# Shaping an antibody against an XRE family regulator

The target, an XRE family transcriptional regulator from Arcanobacterium haemolyticum: MESISEKELIQRATMQAHEDRALIAQLRSIRTSKEQSEGLTQKVVAERMGTDQSNVSRLENGQSNITMRTLREYLLSIGAGIRYTVVDYGRKIELPAQDASRKAYRAHDNSSYFKVR

The starting antibody Fv: VH: EVQLQESGPSLVKPSQTLSLTCSVTGDHHHYYRVSWIRKFPGNKLEYMGYISLAGDTYYHPSLKSRISITRDTSKNQYYLQLNSVTTEDTATYYCARGQMKYWGQGTSVTVSS VL: DIVLTQSPATLSVTPGDSVSLSCRASQSVSNKLHWYQQKSHESPRLLIKYASTLLSGIPSRFSGSGSGTDFTLSINSVETEDFGMYFCQQSSTDSRTFGGGTKLEIK

Folding the sequences together gives this model.
Amino acid sequence: MESISEKELIQRATMQAHEDRALIAQLRSIRTSKEQSEGLTQKVVAERMGTDQSNVSRLENGQSNITMRTLREYLLSIGAGIRYTVVDYGRKIELPAQDASRKAYRAHDNSSYFKVR
Amino acid sequence: EVQLQESGPSLVKPSQTLSLTCSVTGDHHHYYRVSWIRKFPGNKLEYMGYISLAGDTYYHPSLKSRISITRDTSKNQYYLQLNSVTTEDTATYYCARGQMKYWGQGTSVTVSS
Amino acid sequence: DIVLTQSPATLSVTPGDSVSLSCRASQSVSNKLHWYQQKSHESPRLLIKYASTLLSGIPSRFSGSGSGTDFTLSINSVETEDFGMYFCQQSSTDSRTFGGGTKLEIK
Repeated sequence: MESISEKELIQRATMQAHEDRALIAQLRSIRTSKEQSEGLTQKVVAERMGTDQSNVSRLENGQSNITMRTLREYLLSIGAGIRYTVVDYGRKIELPAQDASRKAYRAHDNSSYFKVR
Repeated sequence: EVQLQESGPSLVKPSQTLSLTCSVTGDHHHYYRVSWIRKFPGNKLEYMGYISLAGDTYYHPSLKSRISITRDTSKNQYYLQLNSVTTEDTATYYCARGQMKYWGQGTSVTVSS
Repeated sequence: DIVLTQSPATLSVTPGDSVSLSCRASQSVSNKLHWYQQKSHESPRLLIKYASTLLSGIPSRFSGSGSGTDFTLSINSVETEDFGMYFCQQSSTDSRTFGGGTKLEIK
């Protein structure tokens, strides 16, 4: 009962991979939005970080497995920051209490009645 | 144009602490990795370590117990401290920025009684 | 630590000769190998980064090649301003080891 299905594990991993790509896209968008106004090219970022421009390109295309240290350096080089929010799948979210005489509760992970606000 | 310049004592006695400053001019608005490198008599180069643009440091393992690299971003200055020096620390010391395209002119340090 | 072995230690040539300098790494550094020139009383000058990328302002007679453990700096038609020390450096690890250098001198 406390184990999760292989299908559910795959779904969580797929969601996380999507979030990683979305983060990379946001990072790239911030840098490119500053290319014209600030000259913030991949070459400039690479110089600040002391790395090759191809490494910056791979980071921005999702083609590298970066460390947290590297991410912090990249963020600072483009003038950006990240706030993290962690999801605990072991924590169940209960709906606000309602008068129990009027309603039955549902415990489905695909029900809109159980959405986290 | 970007310029780096090392400064500090040219003579240090054994067992003392060597303290050097790297002053960067010509670019006050951006942070870069800054590295420290030394050249021994006999034309041998040693990479000593760096401070990243985020303030994290790396030190060569052979120096890790004796070295400190710090910075003052308001002065655009970077500092090298090497404790408990011996005559084997006699070298020309350099700072370099970023991808190590920009180097200081170097400062010669002799460790001698 | 990755050891970089440069050969030859000294290379005596006449201006106009073409030369190759060798750098061998004790283990693979991929393409993370860089070449510096240092003339007397000057700071090192980065010539080539990441095995083969020539820095802006460096004469085209310089070129680099190799990957993994074996790397070469080539100079086509050496000029008098090219004499001095040449160092390779790896950045595959944070120790960022330098080679022992090759002295290019006039014959």

The site comprises a helical stretch within Lys43 to Met49, the loop from Gly50 to Asp52, and a helical face bearing Arg69, Arg72, Glu73, Leu76 and Ser77. Binder residues are marked HC (heavy chain) or LC (light chain), and unmarked residues are the target's. Numbering is sequential along each chain.

All structures and effects reported here are computed, not measured. Each mutant is made from, and compared with, the incumbent, the best design so far.

## Mutant 1

Is HC Tyr32Glu with HC Arg33Asp an improvement over the incumbent?

Result: No, a large predicted step backward. HC Tyr32 originally rests against Glu47 and Arg48, while HC Arg33 hydrogen-bonds to the Arg48 and Met49 backbone. The mutant has no reliable modelled placement. Two new acids near Glu47 may be repelled.

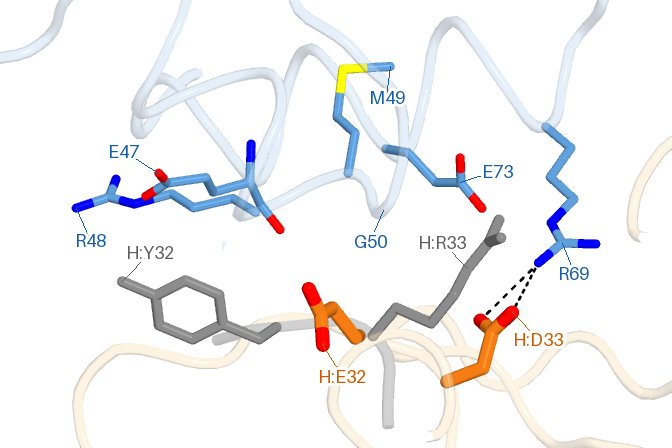
HC Tyr32Glu and HC Arg33Asp near Glu47 and Arg48, with old side chains gray, new ones orange and target residues blue. Here and below, any dashes link polar atoms that lie close in one sampled model; the description keeps to bonds found in a majority of the models.

## Mutant 2

Is HC Tyr31Ala with HC Lys101Ser an upgrade or a downgrade?

Result: A predicted upgrade, and the new incumbent. HC position 31 only grazes Arg48 either way. HC Lys101 has no lasting target contact, whereas serine hydrogen-bonds to Glu47. A short hydroxyl side chain may suit this carboxylate, though the two substitutions cannot be separated.

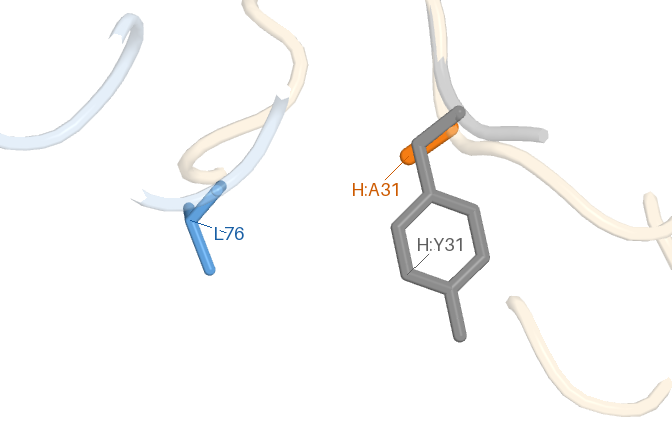
HC Tyr31Ala, shown with Leu76.

## Mutant 3

What happens to binding with HC Leu53Val and HC Asp56Tyr?

Result: Predicted binding improves, and both substitutions are kept. Valine gives up leucine's broad packing but retains Leu76, and its backbone hydrogen-bonds to Glu73. Tyrosine keeps the Arg69 contact, bonds to Arg72 and removes a negative charge beside Glu73.

HC Ser52 and the HC Ala54 backbone also gain hydrogen bonds to Glu73, as does HC Tyr50 to Arg69. Together, the substitutions seem to let CDR-H2 settle around Glu73.

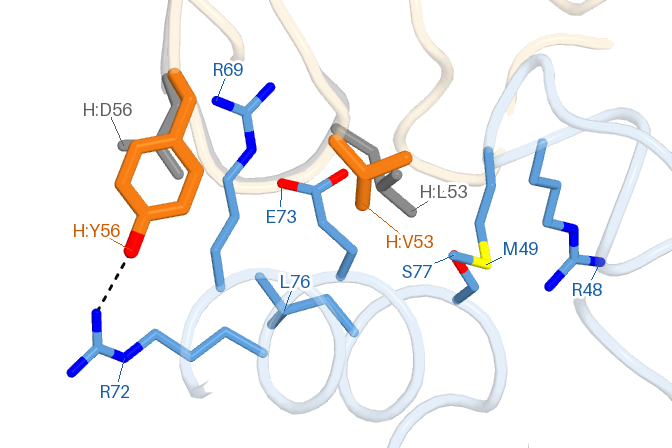
HC Leu53Val and HC Asp56Tyr with Arg69, Arg72, Glu73 and Leu76.

## Mutant 4

Is HC Ser52Arg with HC Gly98Pro likely to strengthen binding?

Result: No, it is predicted to weaken it greatly. HC Ser52 normally bonds to Glu73, and HC Gly98 skims Glu47 and Gly50. No dependable complex emerges, but arginine could crowd the serine's space, and proline could distort CDR-H3.

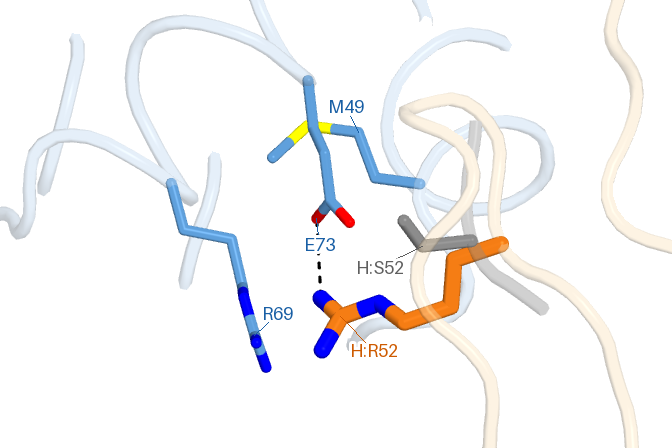
HC Ser52Arg with Met49, Arg69 and Glu73.

## Mutant 5

How would you characterise binding with HC Arg33Ser and HC Tyr50Asp?

Result: Severely impaired, by prediction. Serine keeps the backbone bond to Arg48 but loses arginine's contacts with Met49 and Gly50. Aspartate drops tyrosine's bond to Arg69, perhaps being too short to reach it. New salt bridges elsewhere, to Glu47 and Asp52, do not rescue the mutant.

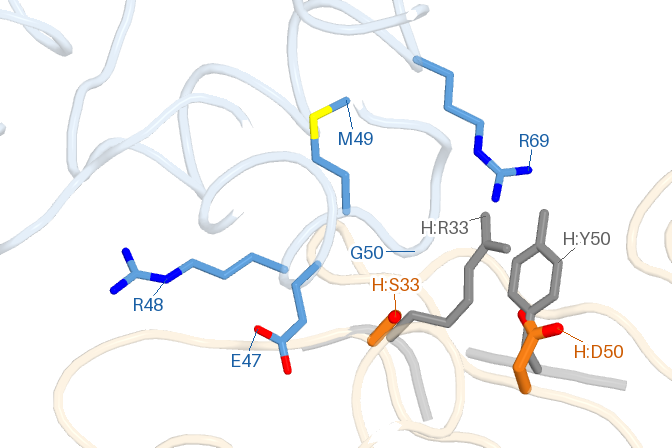
HC Arg33Ser and HC Tyr50Asp with Arg48, Met49, Gly50 and Arg69.

## Mutant 6

Is HC Tyr32Met with LC Arg96Lys an improvement over the incumbent?

Result: No, a predicted step backward. Methionine only brushes Arg48, where the flat tyrosine ring lies against both Glu47 and Arg48. Lysine preserves the charge but loses arginine's hydrogen bond to the Gly50 backbone. Either loss could be responsible.

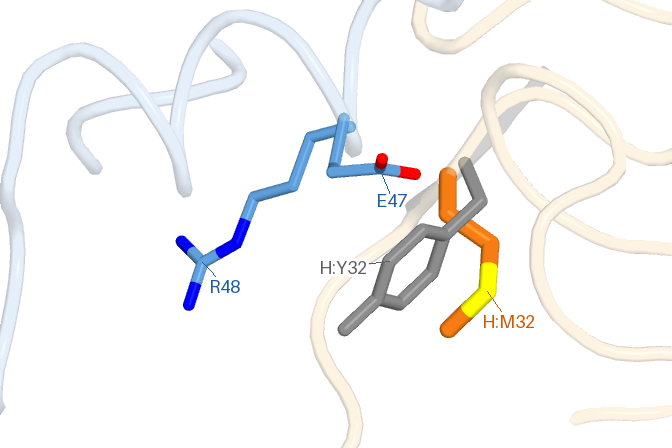
HC Tyr32Met beside Glu47 and Arg48.

## Mutant 7

Is HC Arg33Ile with HC Gln99Asn an upgrade or a downgrade?

Result: An upgrade in the model, so this becomes the incumbent. Isoleucine keeps the backbone bond to Arg48 and trades arginine's other hydrogen bonds for nonpolar packing against Met49 and Gly50. The shorter asparagine lets go of Ala46, still bonds to the Thr51 backbone and adds a bond from its own backbone to Glu47. Both plausibly make a closer fit.

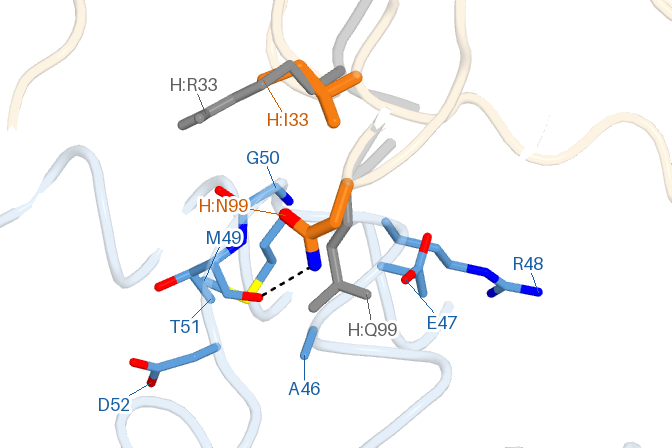
HC Arg33Ile and HC Gln99Asn along Glu47 to Thr51.

## Mutant 8

What happens to binding with HC Tyr50Ile and LC Arg96Lys?

Result: Predicted binding deteriorates sharply, with no trustworthy arrangement to inspect. The original residues hydrogen-bond to Arg69 and the Gly50 backbone, respectively. Isoleucine has no hydroxyl and lysine no guanidinium group, so both links may be lost.

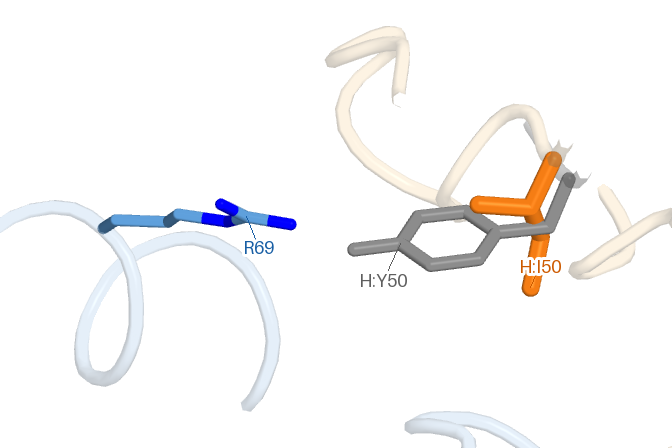
HC Tyr50Ile beside Arg69.

## Mutant 9

Is HC Tyr32Lys with HC Tyr56Lys likely to strengthen binding?

Result: No, it is expected to be far weaker. One tyrosine lies against Glu47 and Arg48, the other against Arg69 with a bond to Arg72. The mutant's position is uncertain, but swapping rings for positive charges beside arginines plausibly costs packing and adds repulsion.

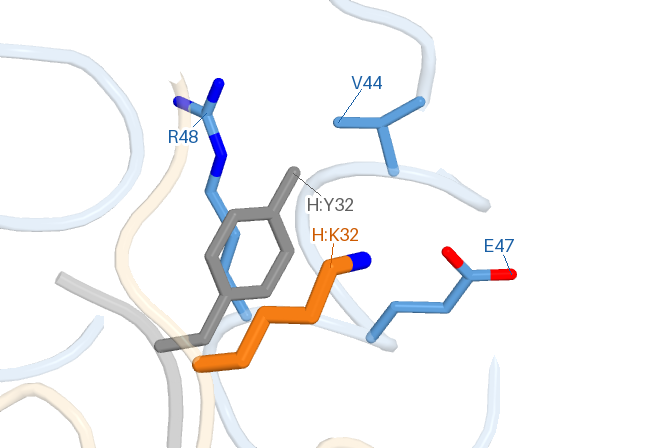
HC Tyr32Lys with Val44, Glu47 and Arg48.

## Mutant 10

How would you characterise binding with HC Tyr56Leu and LC Tyr50Arg?

Result: Impaired in the model. Leucine still touches Arg69 but cannot hydrogen-bond to Arg72. Arginine remains against Asp52 but loses tyrosine's bond to its backbone and forms no salt bridge. Packing alone appears insufficient to replace this pair of tyrosines.

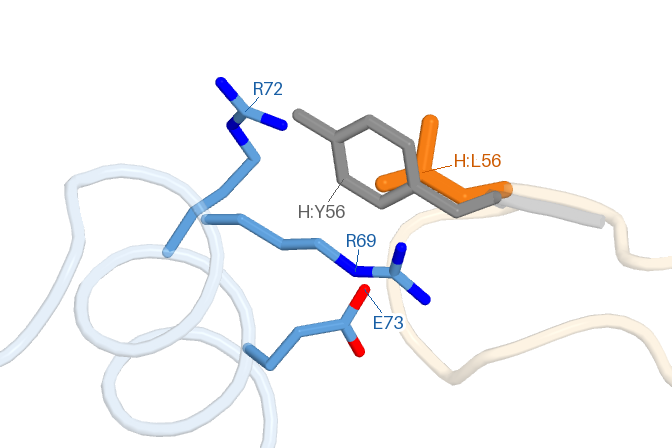
HC Tyr56Leu with Arg69, Arg72 and Glu73.

## Mutant 11

Is HC Tyr56Ser with HC Gly98Ser an improvement over the incumbent?

Result: No, a long step backward in predicted binding. HC Ser56 loses both Arg69 and Arg72, suggesting that a hydroxyl needs the ring's reach. HC Ser98 presses on Glu47, which glycine only skims, while HC Asn99 loses its hold there.

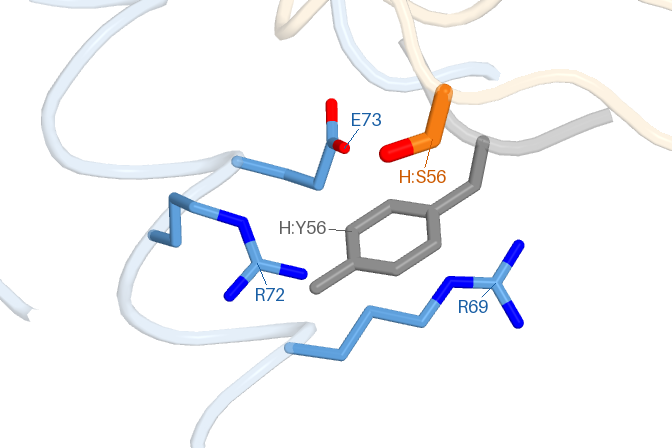
HC Tyr56Ser with Arg69, Arg72 and Glu73.

## Mutant 12

Is HC Tyr32His with HC Ala54Lys an upgrade or a downgrade?

Result: A major predicted downgrade. Histidine shrinks the ring that meets Glu47 and Arg48. Lysine replaces an alanine nestled against Glu73, and its length may outweigh any charge attraction. Without a credible modelled complex, this remains conjecture.

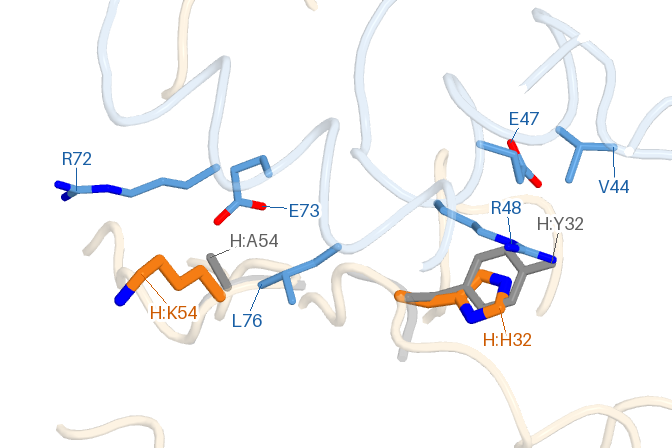
HC Tyr32His and HC Ala54Lys with Glu47, Arg48, Arg72 and Glu73.

## Mutant 13

What happens to binding with HC Val53Asn and HC Gly98Leu?

Result: Computed binding deteriorates greatly. Polar asparagine only grazes Glu73 and Leu76, losing valine's backbone bond and hydrophobic packing. Leucine finds no stable partner. The backbone bonds from HC Ile33 to Arg48 and HC Asn99 to Glu47 also disappear, suggesting a wider loosening.

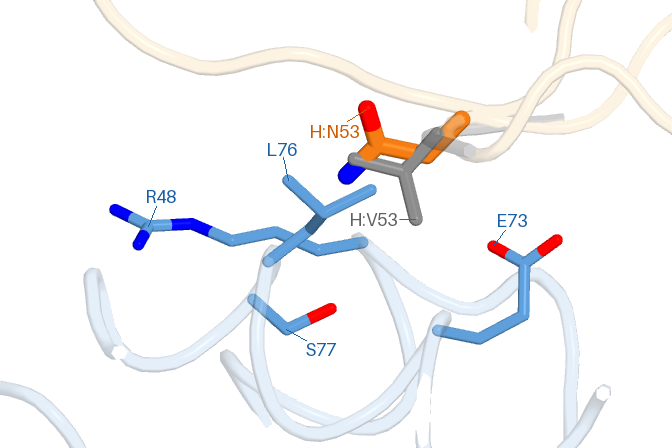
HC Val53Asn with Arg48, Glu73, Leu76 and Ser77.

## Mutant 14

Is HC Gly98Trp with LC Lys49Tyr likely to strengthen binding?

Result: No, predicted binding is much weaker. Tyrosine removes a positive charge near Lys43, and tryptophan adds packing against Gly50. However, the binder shifts, and HC Ile33 and HC Asn99 again lose their backbone bonds. The bulky indole may be pushing it out of place.

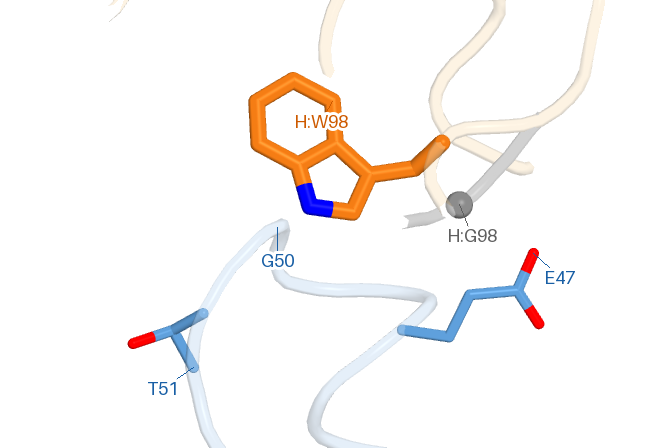
HC Gly98Trp with Glu47, Gly50 and Thr51.

## Mutant 15

How would you characterise binding with HC Gly98Lys and HC Asn99Gln?

Result: Heavily impaired, according to the model. Lysine, like glycine, hardly meets Glu47. Glutamine bonds to the Ala46 and Thr51 backbone but gives up asparagine's contacts with Glu47 and Gly50. HC Ser101 also releases Glu47, so the longer side chains may unseat CDR-H3.

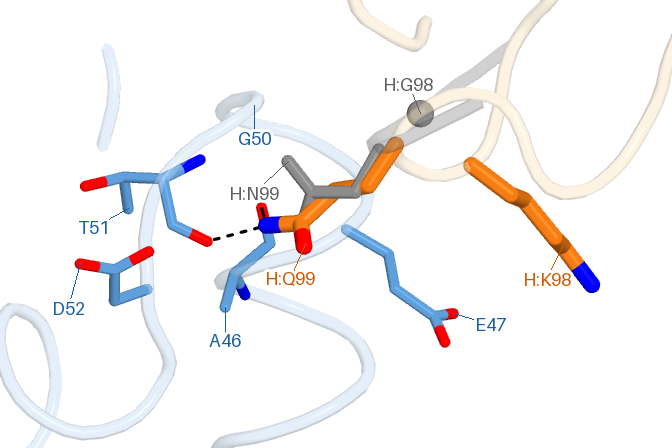
HC Gly98Lys and HC Asn99Gln with Ala46, Glu47, Gly50 and Thr51.

## Mutant 16

Is HC Tyr32His with HC Gly98Arg an improvement over the incumbent?

Result: No, a large computed step backward. Histidine retains Arg48 but loses Glu47. Arginine, unlike glycine, forms a salt bridge with Glu47, yet HC Asn99 and HC Ser101 both lose their bonds to it. The new ion pair seems a poor trade for that network.

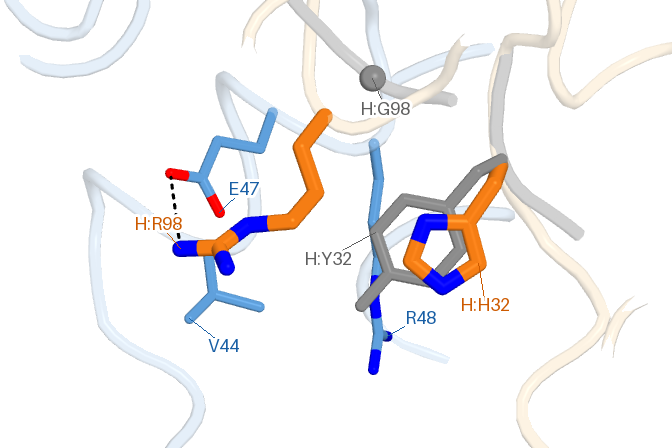
HC Tyr32His and HC Gly98Arg with Val44, Glu47 and Arg48.

## Mutant 17

Is HC Ser52His with LC Tyr50Ser an upgrade or a downgrade?

Result: A steep predicted downgrade. Histidine keeps a bond to Glu73 and adds Met49 contacts, but the HC Val53 and HC Ala54 backbones let go of Glu73, possibly displaced by its ring. LC Ser50 loses tyrosine's hydrogen bond and packing at Asp52.

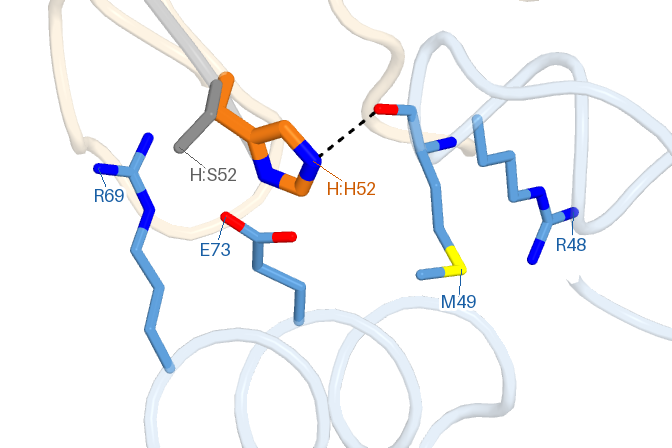
HC Ser52His with Met49, Arg69 and Glu73.

## What this target wants

The best design is mutant 7, with a confidently modelled interface and far better predicted binding than the start. It carries HC Tyr31Ala, Arg33Ile, Leu53Val, Asp56Tyr, Gln99Asn and Lys101Ser.

Its sequence: VH: EVQLQESGPSLVKPSQTLSLTCSVTGDHHHAYIVSWIRKFPGNKLEYMGYISVAGYTYYHPSLKSRISITRDTSKNQYYLQLNSVTTEDTATYYCARGNMSYWGQGTSVTVSS VL: DIVLTQSPATLSVTPGDSVSLSCRASQSVSNKLHWYQQKSHESPRLLIKYASTLLSGIPSRFSGSGSGTDFTLSINSVETEDFGMYFCQQSSTDSRTFGGGTKLEIK

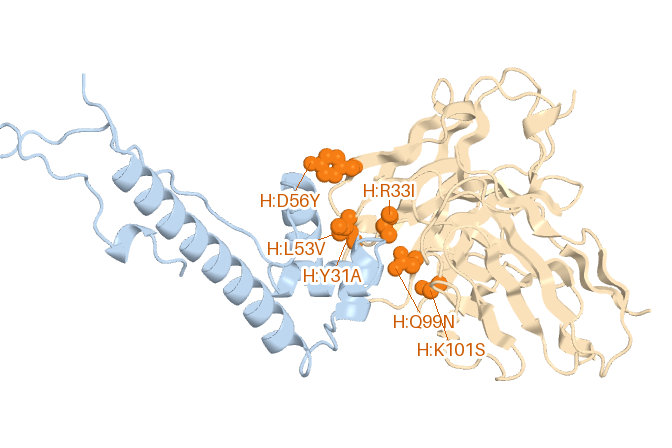
The whole final complex, with the target pale blue, the binder pale orange and side chains that differ from the start as orange spheres.

Because every substitution comes paired with another, preferences at single positions are inferences. The predictions favor compact residues around the two glutamates. At Glu73, these are HC Ser52, Val53 and Ala54, with the valine also offering a nonpolar surface to Leu76. At Glu47, they are the short polar HC Asn99 and HC Ser101, alongside HC Gly98, where every mutant carrying a replacement fares far worse.

The target's arginines appear to suit tyrosines: HC Tyr32 packs against Arg48, HC Tyr50 bonds to Arg69, and HC Tyr56 spans Arg69 and Arg72. Along Arg48 to Asp52, the models favor hydrophobic HC Ile33 against Met49, together with hydrogen bonds to the target's backbone from HC Ile33, HC Asn99, LC Arg96 and LC Tyr50.

The predictions argue against replacing these tyrosines, enlarging HC positions 52, 54 or 98, or adding a charge merely because an opposite one lies nearby, especially at the cost of existing backbone hydrogen bonds.